Mutating a minibinder against bleomycin resistance protein

The target is bleomycin resistance protein from Pseudomonadota.

Target sequence: MASILDTNHTSFTVSDLDRSIAFFQEVLGFEVTSKAPRAPEVIERVTGIKGARVMIAYVRGPGHSIELIEYSGPDDRTGVRPRACDTGFCHLAYDVTGLDELIEASAVHGVTAEGEIITVDQGPNAGARIVYLRDRDGITFELIEKPA

Starting binder, 70 residues: GPERAAAYEAFARTEGREAFEDNLELHKKSITPEEAAELREFFRKNPVELYNRFANPGMTARELLEAIRQ

Backbone model:
Amino acid sequence: MASILDTNHTSFTVSDLDRSIAFFQEVLGFEVTSKAPRAPEVIERVTGIKGARVMIAYVRGPGHSIELIEYSGPDDRTGVRPRACDTGFCHLAYDVTGLDELIEASAVHGVTAEGEIITVDQGPNAGARIVYLRDRDGITFELIEKPA
Amino acid sequence: GPERAAAYEAFARTEGREAFEDNLELHKKSITPEEAAELREFFRKNPVELYNRFANPGMTARELLEAIRQ
Repeated sequence: MASILDTNHTSFTVSDLDRSIAFFQEVLGFEVTSKAPRAPEVIERVTGIKGARVMIAYVRGPGHSIELIEYSGPDDRTGVRPRACDTGFCHLAYDVTGLDELIEASAVHGVTAEGEIITVDQGPNAGARIVYLRDRDGITFELIEKPA
Repeated sequence: GPERAAAYEAFARTEGREAFEDNLELHKKSITPEEAAELREFFRKNPVELYNRFANPGMTARELLEAIRQ
């Protein structure tokens, strides 16, 4: 019988693996659990991309691990930066403390506010502060600071 | 097939070995030199198995040590 057993990870393709690792580790406090390439024949077969070469890091945070992949081939790679309204867009959302400190530290790593920092006025989250931060690759983080 | 298996083992013994040593350095504060030696000996004898364990979905050196002791 087919079933989903657990969340294994969420993955993002990044342009600079060490830069992305540094943000997750130094700002978000995640643990780098491994960094290793994949065998080219395996990655080519699973992705269907001829010439694929990767270095992969896992960073472990609350919930589940994040997989970060930097490709070094094929040569015709491009970046995409979908907006929140574009089909296929996704983001990570985290409950946090110390939102102002996180925003400041994130900016040091080039991860900056996309829009306004808001305070929710109404509803069950009234008093929460929310911001979308975005890195150089378009990876988007929603940080949610609940009221004290 | 046997050709793919040989290529995979060659990868594990080269690029995989390099990554293994880098991961030992990354986690050096969590294990003793004796425990690192234990991991290196296991890698020498079982490079494909150890590469597979640490690289996907990723294990710290401490976790890897515990895994091979089971």

All structures and changes in binding here are computed, not measured.

Round 1. Y8F, L26I and F54W together are predicted to bind far more loosely than the template, meaning the best design so far (at present, the starting binder). In the template's first helix, Tyr8 rests against target Ala39 and Val42, and Leu26 against target Val32. Phe54, in the third helix, only grazes target Ser34 and Ala36. The variant has no reliable placement, so the lost hydroxyl, altered branching and larger ring cannot be judged separately.

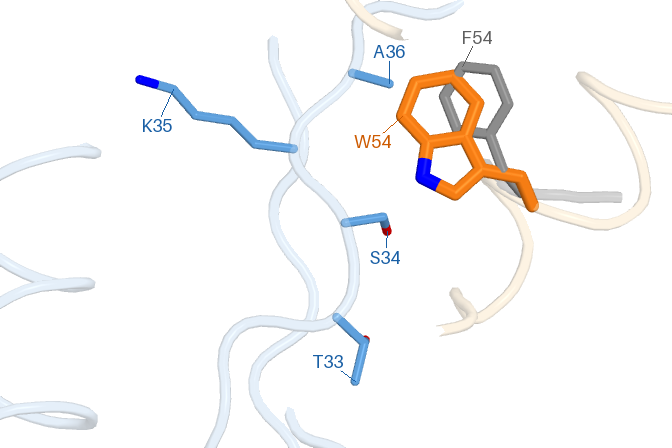
F54W near target Thr33, Ser34, Lys35 and Ala36, with the old side chain gray, the new one orange and the target's residues blue. Throughout, dashed lines are the polar contacts of just the one model drawn; the discussion ignores those that don't recur across predictions.

Round 2. The model suggests that R4V, F11Y and E63D severely hinder recognition. Binder Arg4 normally forms a salt bridge with target Glu41, Phe11 covers the target stretch from Pro37 to Pro40, and Glu63, in the fourth helix, pairs with target Arg60. Valine removes a charge, tyrosine adds a hydroxyl and aspartate shortens the acid's reach. Any of these could matter, but no dependable complex emerges to show which.

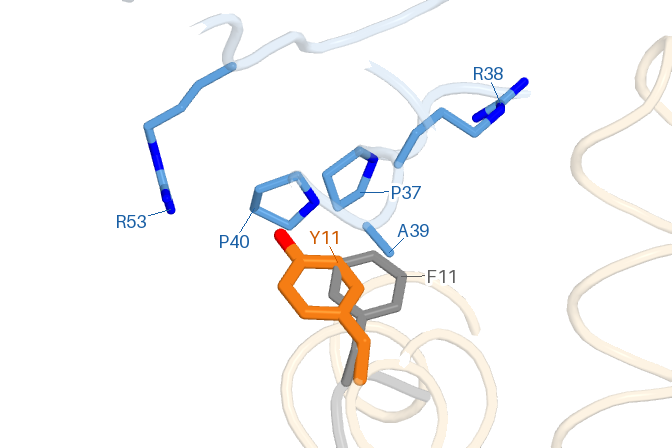
F11Y beside target Pro37, Arg38, Ala39, Pro40 and Arg53.

Round 3. Here A19P sharply lowers predicted binding. Binder Ala19 sits within the first helix against target Ala36, while the proline variant finds no convincing fit. Proline lacks a backbone NH for helical hydrogen bonding, so it probably distorts the helix that carries much of the interface.

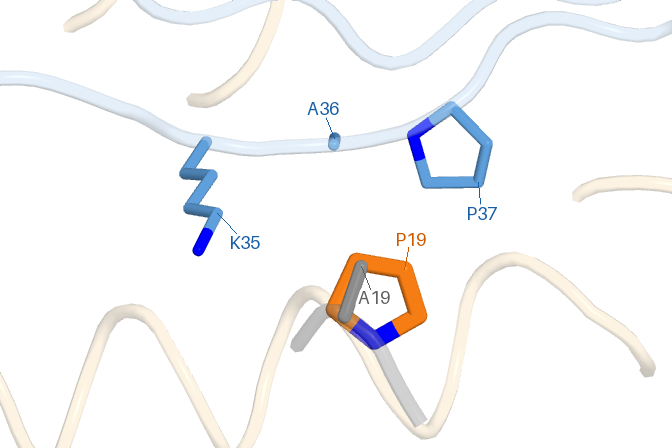
A19P beside target Lys35, Ala36 and Pro37.

Round 4. Carrying F11M, F54I and E63A, the binder is expected to be badly impaired, and its position on the target becomes uncertain. It gives up the ring over target Pro37 to Pro40, puts a beta-branched residue into its third helix and loses the charge that pairs with target Arg60. The blame could lie with any of them.

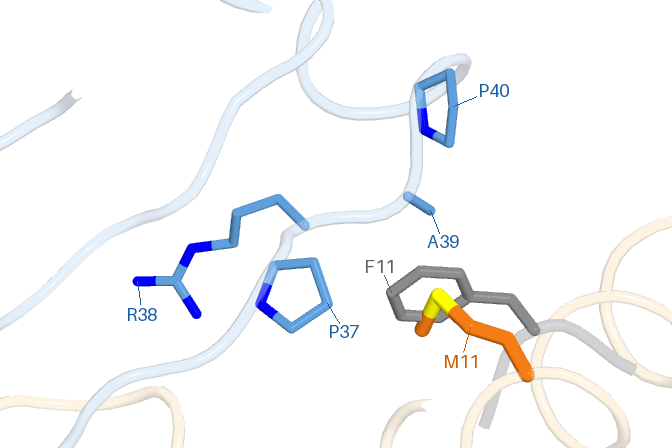
F11M beside target Pro37, Arg38, Ala39 and Pro40.

Round 5. By the model's reckoning, L26Q is a weaker binder than the template. Leucine lies against target Val32, whereas glutamine makes no lasting contact, probably because a polar amide is a poor partner for valine. Binder Asn23 also stops packing on target Ser34, while binder Tyr51 and Phe54 settle against target Ala36.

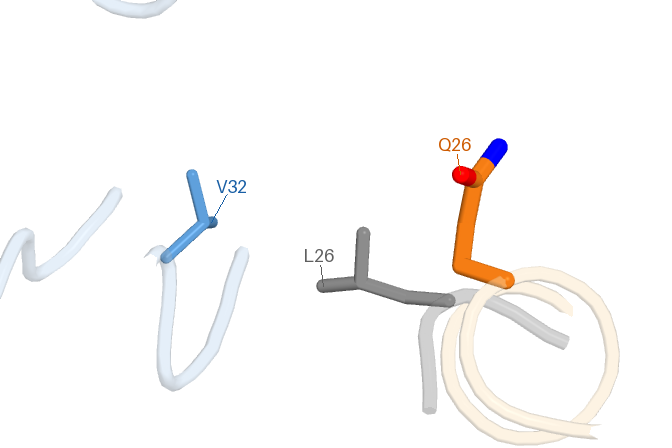
L26Q near target Val32.

Round 6. Predicted affinity for L26F is also reduced. Phenylalanine still touches target Val32, although binder Asn23 again loses its packing on target Ser34. Hydrophobicity alone seems insufficient here, and a rigid ring may fit less well than an aliphatic chain.

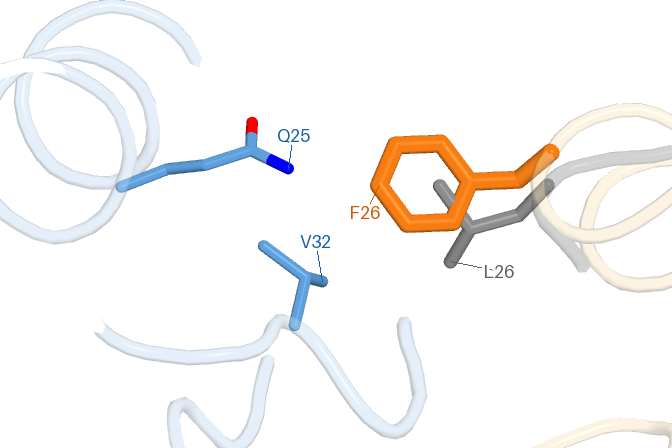
L26F near target Gln25 and Val32.

Round 7. As for F54Y, it is modelled to bind more loosely. Where phenylalanine only brushes the target, tyrosine packs against target Ala36 and makes a backbone hydrogen bond to target Ser34. These added contacts do not explain the decline, and the starting binder remains the template.

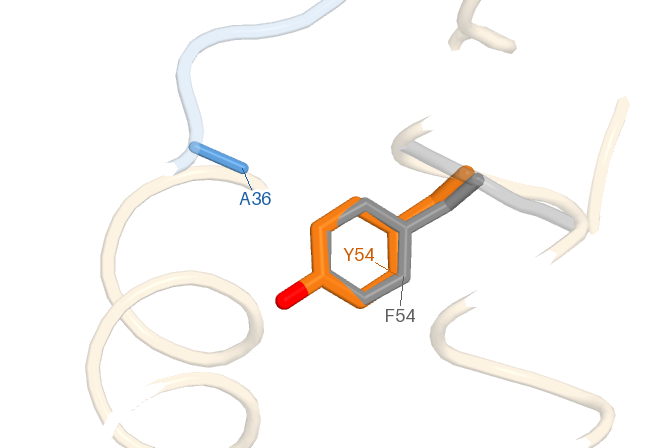
F54Y near target Ala36.

Round 8. The model suggests that F54M enhances recognition, and it becomes the template. Like phenylalanine, methionine hardly reaches target Ser34 and Ala36, so the contacts offer no clear reason. A flexible chain may simply be easier to accommodate than a ring. Binder Asn23 loses its packing on target Ser34 here too, so that loss need not be harmful.

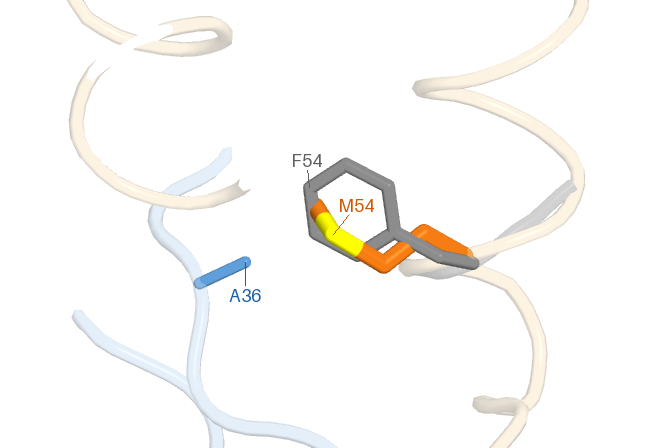
F54M near target Ala36.

Round 9. Here Y8F, N23S and Y51E greatly lower predicted binding, leaving no trustworthy complex. In the template, binder Tyr8 contacts target Ala39 and Val42, Asn23 hydrogen-bonds to the backbone of target Lys35, and Tyr51 bonds to the backbone of target Pro37 while leaning on Ala36. Serine may be too short, and glutamate cannot normally donate to a backbone carbonyl, but no mutation is isolated.

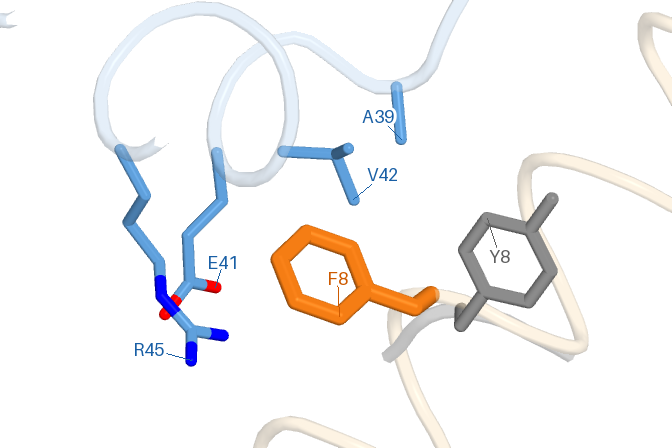
Y8F near target Ala39, Glu41, Val42 and Arg45.

Round 10. With R4Q, A19V and E63Q, the binder is predicted to be heavily impaired and has no credible placement. The glutamines remove the charges that pair with target Glu41 and Arg60, and valine adds bulk where alanine meets target Ala36. Lost attraction and crowding are both plausible causes.

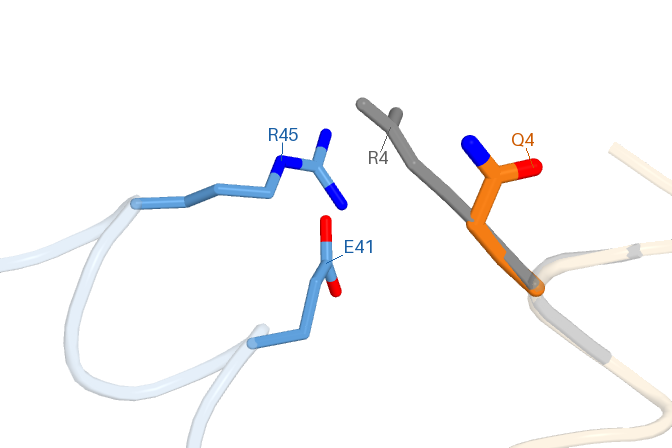
R4Q near target Glu41 and Arg45, with the variant laid onto the earlier design's pose.

Round 11. By the model's reckoning, L26M binds about as well as the template and is not carried forward from this round. Methionine keeps leucine's contact with target Val32 and also reaches target Ser34. Taken with the glutamine and phenylalanine results, this suggests the site prefers a nonpolar, nonaromatic chain.

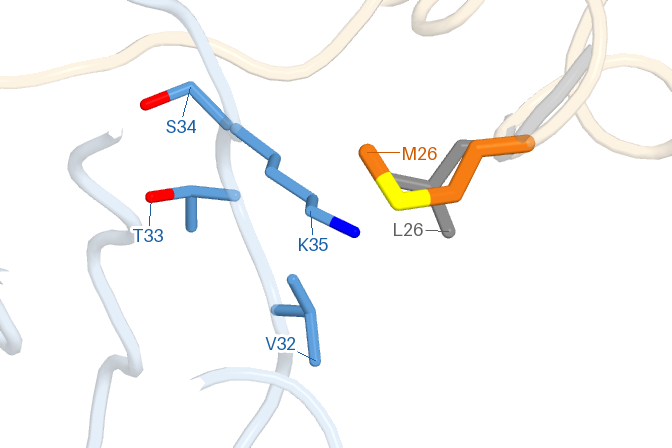
L26M beside target Val32, Thr33, Ser34 and Lys35.

Round 12. Predicted affinity for E63H is compromised. Glutamate forms a salt bridge with target Arg60, but the mostly neutral histidine scarcely contacts it. Binder His27 and Gly58 gain backbone-involving hydrogen bonds to target Thr33, and binder Asn23 packs on target Ser34 again, yet these apparently cannot replace the charge pair.

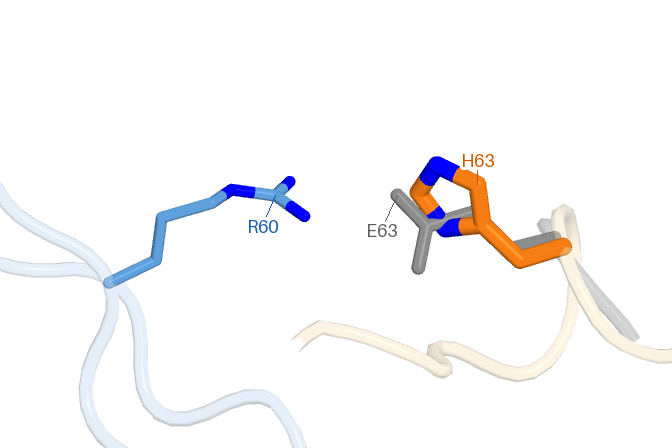
E63H near target Arg60.

Round 13. A55H is expected to bind more tightly, and it joins F54M in the template. Alanine, in the third helix, offers a backbone hydrogen bond to target Arg38. Histidine instead packs against Arg38 and bonds to the backbone of target Pro37. Binder Tyr51 gains a hydrogen bond to the backbone of target Ala39, Met54 gains one from its own backbone to target Ser34, and Asn23 packs on that serine. The benefit may therefore be spread across this patch.

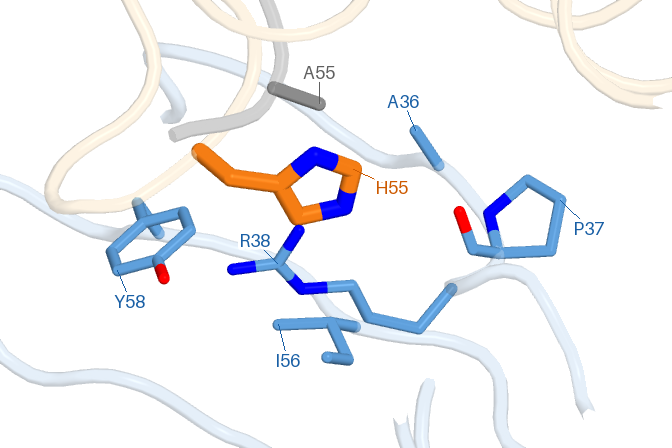
A55H among target Ala36, Pro37, Arg38, Ile56 and Tyr58.

Round 14. The model suggests that T60N leaves recognition about the same, so the template keeps threonine. Both side chains at this binder loop position rest on target Thr33, and asparagine adds a hydrogen bond to target Glu31. That bond may do little more than replace bonds to water.

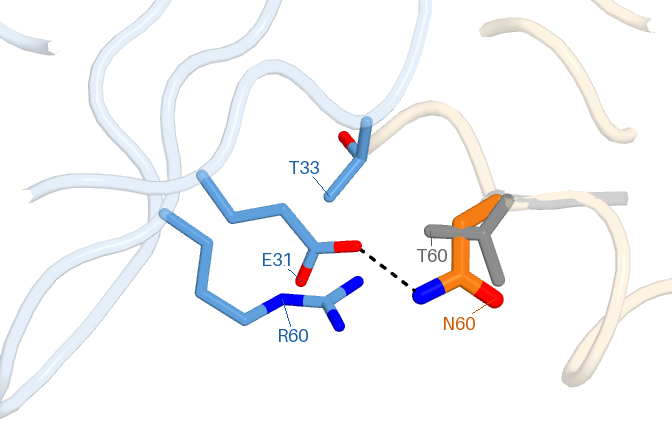
T60N near target Glu31, Thr33 and Arg60.

Round 15. Here L26M, H55A and P57G raise predicted binding, and the combination becomes the template. Binder Met26 touches target Val32 and Ser34. Ala55 trades histidine's contacts for its old backbone bond to target Arg38, and binder Asn56 now bonds to Arg38 as well, losing its backbone bond to target Asn8. Gly57 gives up proline's packing on target Tyr58 and Ser65, and the previously gained Asn23 and Tyr51 contacts disappear. Glycine might let the end of the third helix settle differently, but P57G is not tested alone and cannot take the credit.

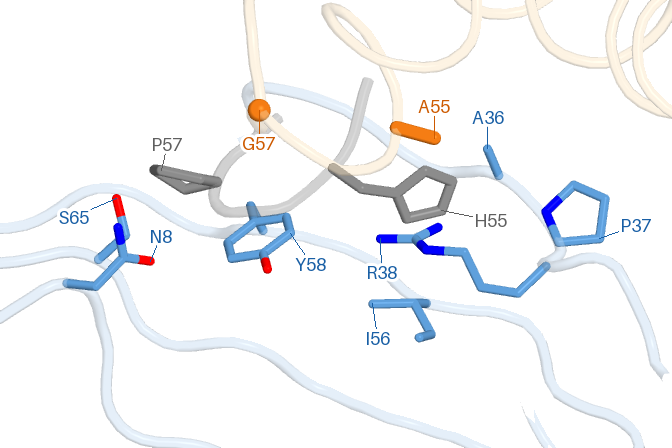
H55A and P57G among target Asn8, Pro37, Arg38, Tyr58 and Ser65.

Round 16. Carrying F11V, the binder is greatly impaired in predicted binding. Phenylalanine spans target Pro37, Arg38, Ala39 and Pro40, while valine reaches only Ala39. Binder Arg4 also loses its salt bridge to target Glu41 and its contact with target Arg45, although binder Tyr51 gains packing on target Ala36. The broad ring probably anchors this end of the first helix.

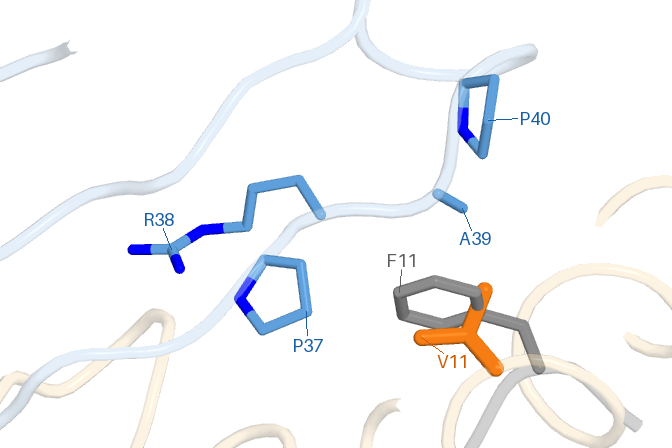
F11V beside target Pro37, Arg38, Ala39 and Pro40.

Round 17. By the model's reckoning, E15K, Y51Q and E63D make a much weaker binder. Binder position 15 only skims target Pro37 with either charge, and Asp63 keeps the salt bridge to target Arg60. Gln51, however, loses tyrosine's hydrogen bond to the Pro37 backbone. Elsewhere, binder Met26 leaves target Ser34 and Ala55 packs on target Arg38. Losing the tyrosine is the most visible suspect, though it is not isolated.

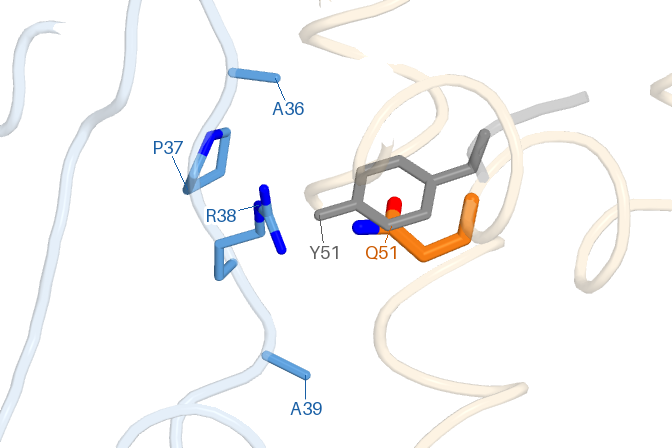
Y51Q near target Ala36, Pro37, Arg38 and Ala39.

Round 18. Predicted affinity for R4Q, E15D and E63R is severely compromised. Binder Gln4 loses the pairing with target Glu41 and only brushes target Arg45, while Asp15, like glutamate, stays marginal at target Pro37. Arg63 makes no stable contact, as might be expected when a positive charge replaces the partner of target Arg60. The broken salt bridges are the likely cause, in unknown proportions.

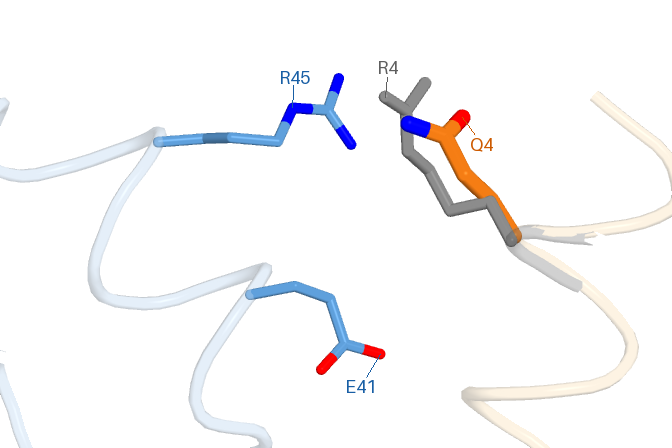
R4Q near target Glu41 and Arg45.

The best design overall comes from round 15 and differs from the start by L26M, F54M and P57G. It is predicted to bind far better than the starting binder, with a confidently modelled interface.

Final binder: GPERAAAYEAFARTEGREAFEDNLEMHKKSITPEEAAELREFFRKNPVELYNRMANGGMTARELLEAIRQ

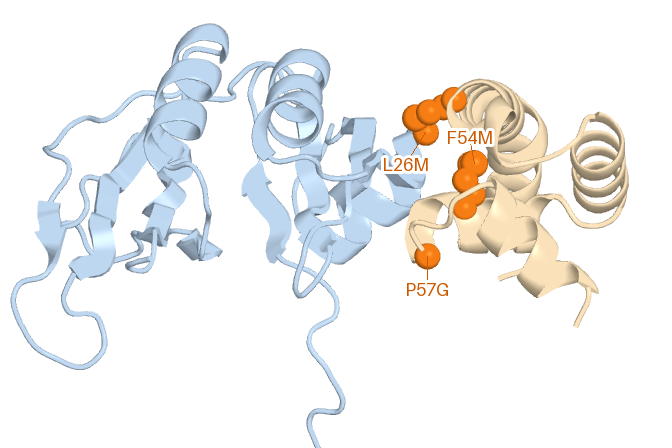
The final complex, with the target pale blue, the binder pale orange and the side chains that differ from the start shown as orange spheres.

The predictions favor a binder that follows the target from Val32 to Arg45. The clearest preferences on the binder are a broad ring, Phe11, over target Pro37 to Pro40, an unbroken helix at Ala19, leucine or methionine at 26 against target Val32, and an acid at 63 facing target Arg60. Methionine is preferred to phenylalanine or tyrosine at 54. Position 55 can take histidine, or alanine in the company of Met26 and Gly57, and position 60 accepts threonine or asparagine.

The favored design also keeps Arg4 paired with target Glu41, Tyr8 against target Ala39 and Val42, and hydrogen bonds from Asn23, His27 and Tyr51 to the target backbone, though none of these is tested alone. The predictions argue against proline at 19, valine at 11, an amide or ring at 26, and removing the charges that form the salt bridges. They also caution against assuming that an extra contact means tighter binding.